Mutating a minibinder against a Rieske domain-containing protein

The target is a Rieske domain-containing protein.

Target sequence: MAFARTAKTNEITAGTIREFQVEGKAIALANVGGKYYAINNTCLHRGGPLGQGVLNGTIVTCPWHGWEYDVTTGKVKQNPAVGVDCYPVEVRGEDIFVDAG

Starting binder, the first template: SLEPRRKMLEALEKMQKMPEEEAKKAFEKAEDEGHELNKKAYEKDPEEFRKLAARFVRAVKAQFRVFEYVAGGEEGFAEALQEAVREFRAALNQ

Predicted starting complex, target first:
């Protein structure tokens, strides 16, 4: 659909991932070296919150059962045939906008 | 709350004393039960949960490797289980 103001740049430190709500949809928004990526927050395994996980490089580890996702593609690291949705991100000044569809 | 992690360790330790086929079934059950505990802990205090998630990242990654053996049927279940026990113990003792 359209980009929605989702977060401020200072809410997501480089190397971290946080969860946000965008028009009723939970997303995980990652800061990888100053570049932002947004994926669906819901782990495929049992719905664990990816935005509460640990980011290492481009890989987030789900905090519930340890599933690993590449935030740049949304794909499960060990099985790239499956993944979660990715969403476009735009930085406009100090604001981060996400188009979650 | 450390309860989800402590319960998972207890379950993993019991599995080491079972025949492998029984242990794989027990693992699936432990993950189901752990899901409810993790959800409750997350809802009660998300910031504490985030801090504990960082502390247990190696442990949950080891748990995922156990899942892969259960789901994929590859050899190495006992070794994956041993690593998961070791990592949960280490994280709980920090």
């Amino acid at each position: 659909m359209a980009f929605a103001r989702t977060a401020k740049t200072n809410e997501i430190t480089a190397g971290t991932i946080r969860e946000f709500q965008v028009e009723g949809k939970a997303i995980a928004l990652a800061n990888v070296g100053g570049k932002y990526y947004a994926i669906n927050n819901t782990c495929l395994h049992r719905g664990g919150p990816l935005g509460q996980g640990v980011l290492n490089g481009t890989i987030v580890t789900c905090p519930w059962h340890g599933w690993e996702y590449d935030v740049t593609t949304g794909k499960v690291k060990q099985n790239p045939a499956v993944g979660v949705d990715c969403y476009p991100v735009e930085v406009r000044g100090e604001d981060i906008f996400v188009d979650a569809g | 709350s450390l309860e989800p992690r402590r319960k998972m360790l207890e379950a993993l330790e019991k599995m080491q004393k079972m025949p492998e086929e029984e242990a794989k079934k027990a693992f699936e059950k432990a993950e189901d039960e752990g899901h409810e505990l993790n959800k409750k802990a997350y809802e009660k205090d998300p910031e504490e949960f985030r801090k504990l998630a960082a502390r247990f990242v190696r442990a949950v990654k080891a748990q995922f490797r156990v899942f892969e053996y259960v789901a994929g049927g590859e050899e190495g279940f006992a070794e994956a289980l041993q690593e998961a026990v070791r990592e949960f113990r280490a994280a709980l003792n920090q």

All structures and binding outcomes here are computed predictions, not laboratory measurements.

1. Would Lys39Glu + Lys61Met be worth keeping? Result: No, predicted binding declines. In the template, binder Lys39 in helix 2 rests on target Trp64, while Lys61 in helix 3 lies against target Thr61 and forms a salt bridge with target Glu68. Losing that charge pair may matter, but this design has no reliable modelled pose, and neither mutation can be singled out.

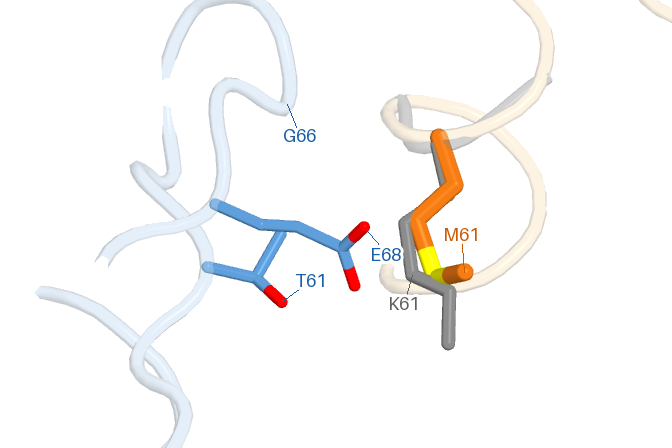
Lys61Met near target Thr61 and Glu68, with the old side chain gray, the new one orange and target residues blue. Only one of the repeated predictions is pictured each time, with dashes for its possible hydrogen bonds; some don't hold up in repeat predictions, and the text doesn't count them.

2. Up, down or flat: where does Phe64Arg take predicted binding? Result: Up. Binder Phe64 in helix 3 sits against target Gly66, Trp67 and Gln78. Arginine keeps these contacts, adding a hydrogen bond to the Gly66 backbone and a salt bridge with target Glu68. Its long stem and charged tip appear to suit this patch, although binder Ala53 loses contact with target Pro63. This design becomes the template.

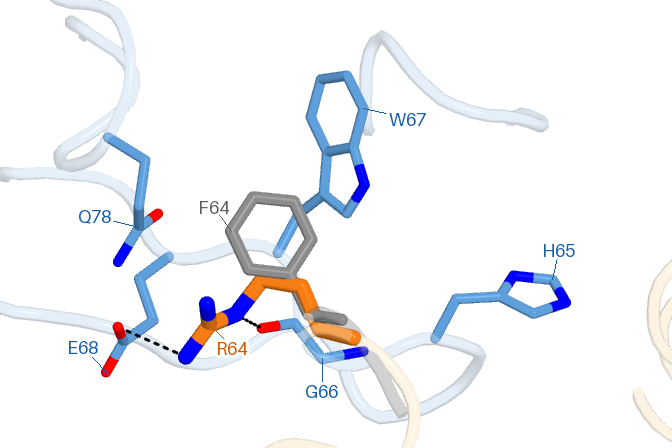
Phe64Arg beside target Gly66, Trp67, Glu68 and Gln78.

3. What is the verdict on Arg64His? Result: Detrimental to predicted binding. Histidine retains the packing and the hydrogen bond to target Gly66, but it is shorter and usually uncharged, and the bridge to target Glu68 disappears. New hydrogen bonds elsewhere do not compensate, which suggests the charge pair matters. Arg64 stays.

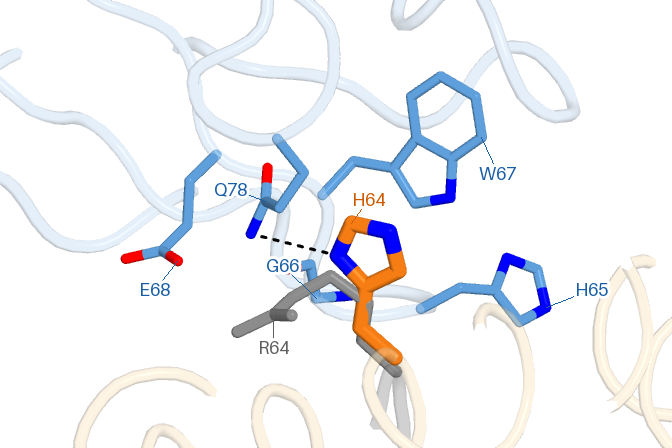
Arg64His beside target Gly66, Trp67, Glu68 and Gln78.

4. Does Glu31Asp + Arg64Asn improve recognition of the target? Result: No, predicted recognition worsens. Binder position 31 in helix 2 only grazes the target with either acid. Of arginine's contacts, the short Asn64 keeps only packing against target Gly66, and binder Asn38 also leaves target Trp64. The losses at 64 are the likelier cause, though this pairing cannot prove it. The template stands.

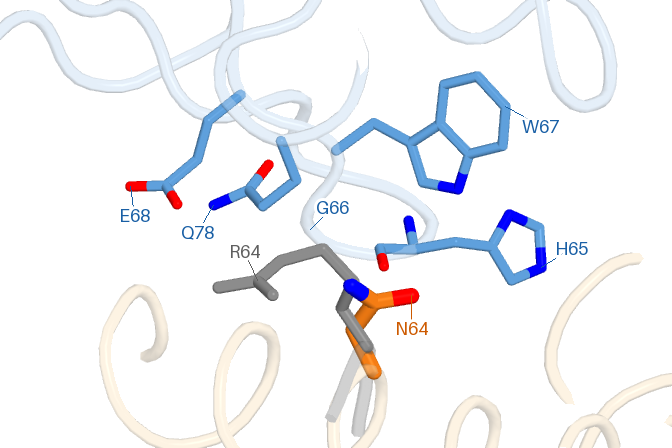
Arg64Asn with target Gly66, Trp67 and Glu68.

5. How does His35Trp + Arg64Tyr affect recognition? Result: Predicted recognition suffers. In helix 2, binder Trp35 lies against target Arg46 and Trp64 as histidine does, and adds a hydrogen bond to that arginine's backbone. Tyr64 preserves packing but gives up the hydrogen bond and salt bridge, a loss that may outweigh contacts gained elsewhere. Neither mutation is kept.

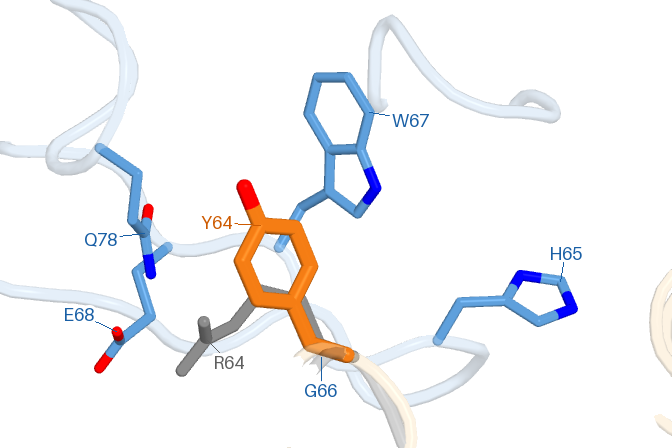
Arg64Tyr with target Gly66, Trp67, Glu68 and Gln78.

6. Would Pro46Arg be worth keeping? Result: Yes, predicted binding improves. Binder Pro46 in helix 3 only brushes target Gln52. Arginine there forms a salt bridge with target Glu19 and a backbone hydrogen bond to Gln52, plausibly turning a marginal position into an anchor. This design becomes the template.

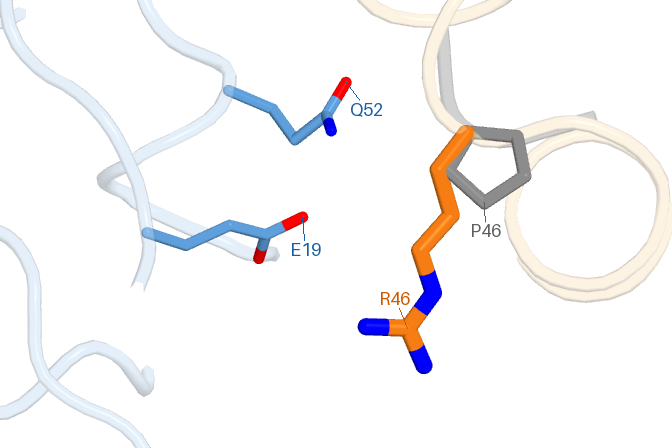
Binder Pro46Arg with target Glu19 and Gln52.

7. Up, down or flat: where does Asp32Val + Ala53Arg take predicted binding? Result: Sharply down. Valine cannot maintain the salt bridge from binder Asp32 in helix 2 to target Arg46. In helix 3, Ala53 touches target Pro63 in this template, whereas Arg53 lies against target Gly53 and Val54 and hydrogen-bonds to the Gly53 backbone. Lost charge, added bulk or both could be responsible. Both mutations are dropped.

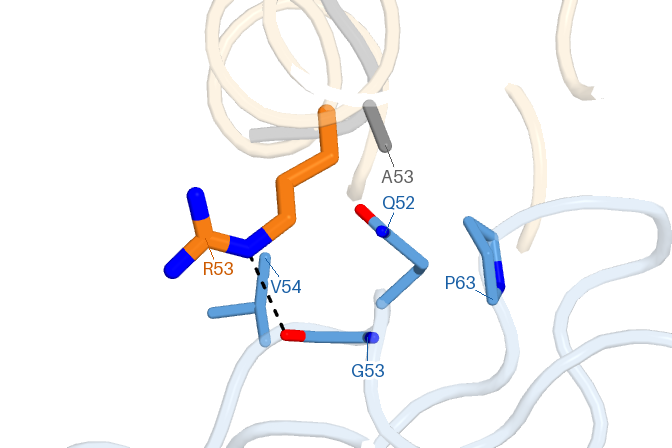
Binder Ala53Arg with target Gly53, Val54 and Pro63.

8. What is the verdict on Arg64Val + Glu68Ala? Result: Strongly detrimental to predicted binding. Binder Val64 still touches target Gly66 and Trp67, but loses the hydrogen bond, the salt bridge and contact with target Gln78. The binder's own Glu68 in helix 3 only skims Gln78, and alanine makes no lasting contact, so position 64 is the likelier cause. The template stands.

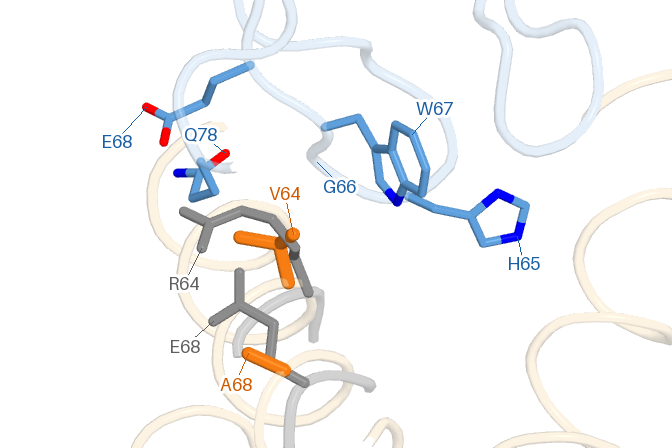
Binder Arg64Val + Glu68Ala with target Gly66, Trp67, Glu68 and Gln78.

9. Does Glu31Arg improve recognition of the target? Result: No, predicted recognition is essentially unaffected. Binder Glu31 rests on target His65 in this template. Arginine instead hydrogen-bonds to target His45, while binder His35 picks up His65. The exchange appears roughly even despite the reversed charge, and Glu31 stays.

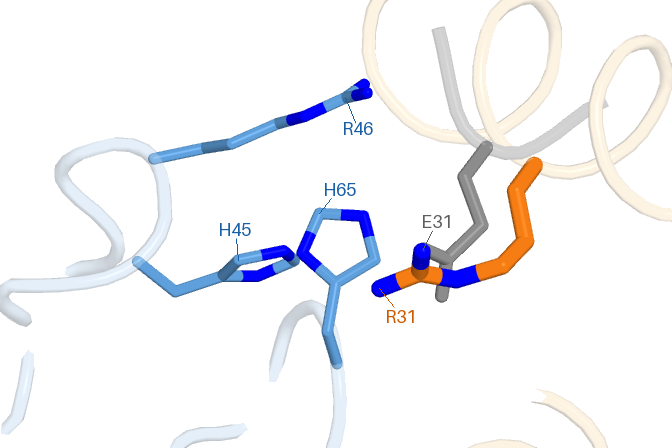
Glu31Arg near target His45, Arg46 and His65.

10. How does Val60Trp affect recognition? Result: Predicted recognition suffers greatly. Binder Val60 in helix 3 sits against target Gly66. Tryptophan instead contacts target Cys62 and Pro63 and hydrogen-bonds to the Pro63 backbone. Glycine allows a close approach, so a large ring probably disturbs a snug fit despite its new contacts. Val60 stays.

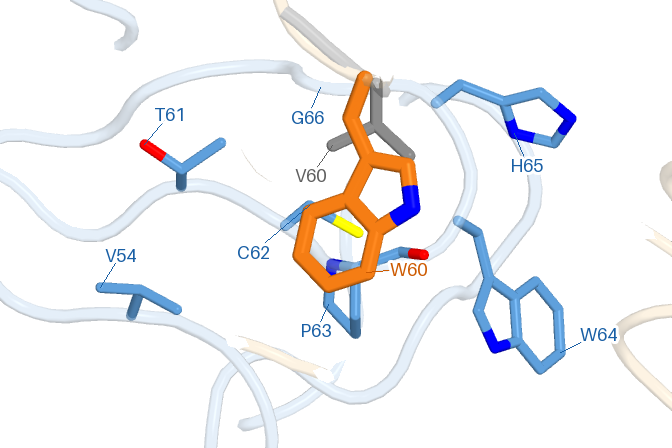
Val60Trp with target Cys62, Pro63 and Gly66.

11. Would Arg64Gln be worth keeping? Result: No, predicted binding declines. Glutamine still lies against target Gly66, Trp67 and Gln78, but its neutral tip makes neither the backbone hydrogen bond nor the bridge to target Glu68. Packing alone seems unable to match arginine, which stays.

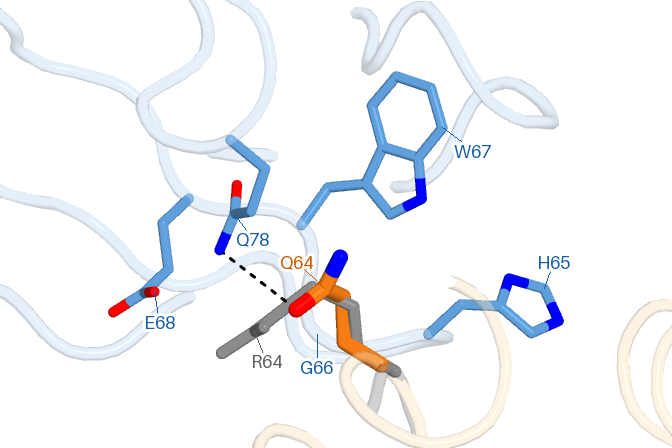
Arg64Gln beside target Gly66, Trp67, Glu68 and Gln78.

12. Up, down or flat: where does Asp32Glu take predicted binding? Result: Flat. Binder Asp32 forms a salt bridge with target Arg46, which the longer glutamate hardly touches. That bridge may be dispensable, at least while a negative charge remains nearby. The template keeps Asp32.

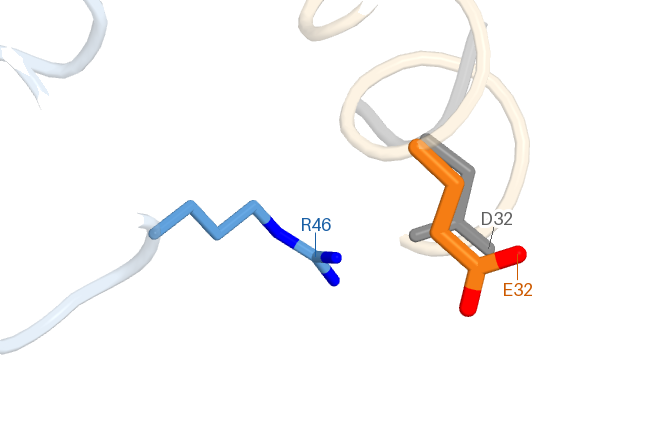
Asp32Glu with target Arg46.

13. What is the verdict on Ala54Met? Result: Neutral for predicted binding. Binder Ala54 in helix 3 grazes target Val54, and methionine settles against it. The two are both hydrophobic, but the added contact brings no evident gain. Ala54 stays.

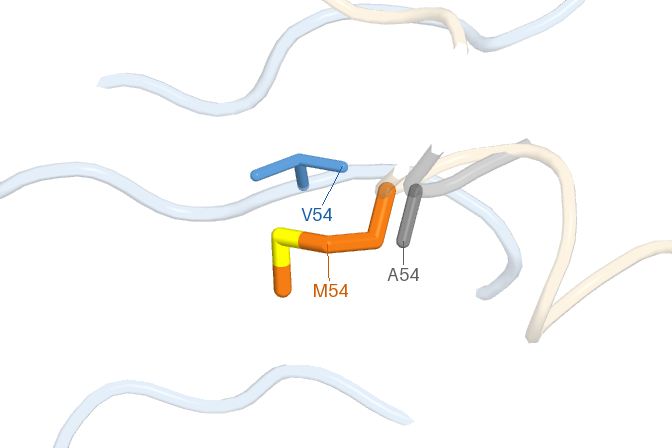
Binder Ala54Met with target Val54.

14. Does Asn38Tyr + Phe67Arg improve recognition of the target? Result: Yes, predicted recognition improves. Binder Tyr38 in helix 2 rests on target Trp64, as asparagine does. In helix 3, Phe67 only brushes target His45 and Trp67, and Arg67 holds no steady contact. An aromatic ring may suit Trp64, and arginine may suit solvent, but the contacts do not explain the gain or assign it to either mutation. Both enter the template.

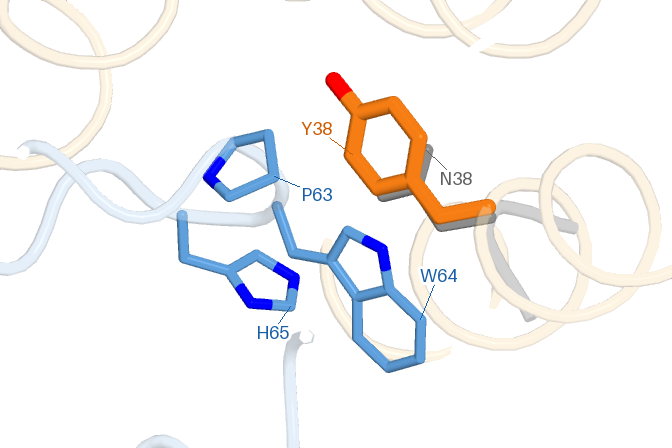
Asn38Tyr with target Pro63, Trp64 and His65.

15. How does Ala53Met + Lys61Arg affect recognition? Result: Predicted recognition suffers. Binder Met53 keeps alanine's contact with target Pro63 and extends to target Gly53 and Val54. Arg61 retains the bridge to target Glu68 and trades packing against target Thr61 for a hydrogen bond. The contacts show no clear cause; crowding at 53 would fit design 7 too, but neither design isolates it. The template stands.

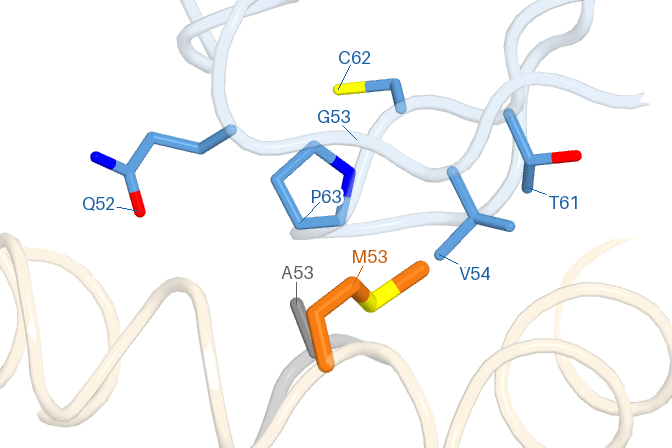
Binder Ala53Met with target Gly53, Val54 and Pro63.

16. Would Lys61His be worth keeping? Result: No, predicted binding declines. Binder His61 touches target Thr61 and Glu68 and hydrogen-bonds to Thr61, but lysine's salt bridge with Glu68 is gone. As at position 64, a hydrogen bond seems a poor substitute for positive charge. Lys61 stays.

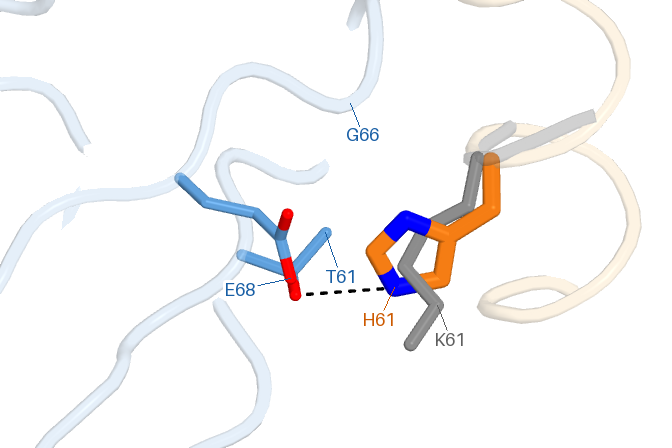
Lys61His with target Thr61, Gly66 and Glu68.

The best overall is design 14, which carries Asn38Tyr + Pro46Arg + Phe64Arg + Phe67Arg. It is predicted to bind far better than the starting binder, and its interface is modelled with confidence.

Final sequence: SLEPRRKMLEALEKMQKMPEEEAKKAFEKAEDEGHELYKKAYEKDREEFRKLAARFVRAVKAQRRVREYVAGGEEGFAEALQEAVREFRAALNQ

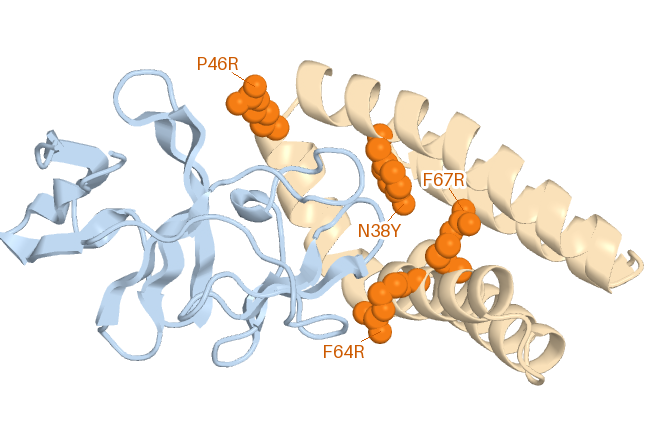
The final complex, with the target pale blue, the binder pale orange and the side chains that differ from the start as orange spheres.

The predictions favor long, positive side chains facing the target's acids: binder Lys61 and Arg64 at target Glu68, and binder Arg46 at target Glu19. Arg64 has the strongest support, combining packing, a backbone hydrogen bond and a salt bridge. Binder His35, Tyr38, Lys39, Tyr42 and Phe49 form a largely aromatic surface against target Trp64, though their separate contributions are untested. Small hydrophobic Ala53, Val57 and Val60 cover target Pro63, Val54, Thr61 and Gly66, and either acid serves at binder position 32, near target Arg46.

The predictions disfavor giving up the positive charge at binder position 61 or 64, placing a bulky ring at 60 and, less certainly, enlarging 53. Extra contact alone, as at binder position 54, need not improve predicted binding.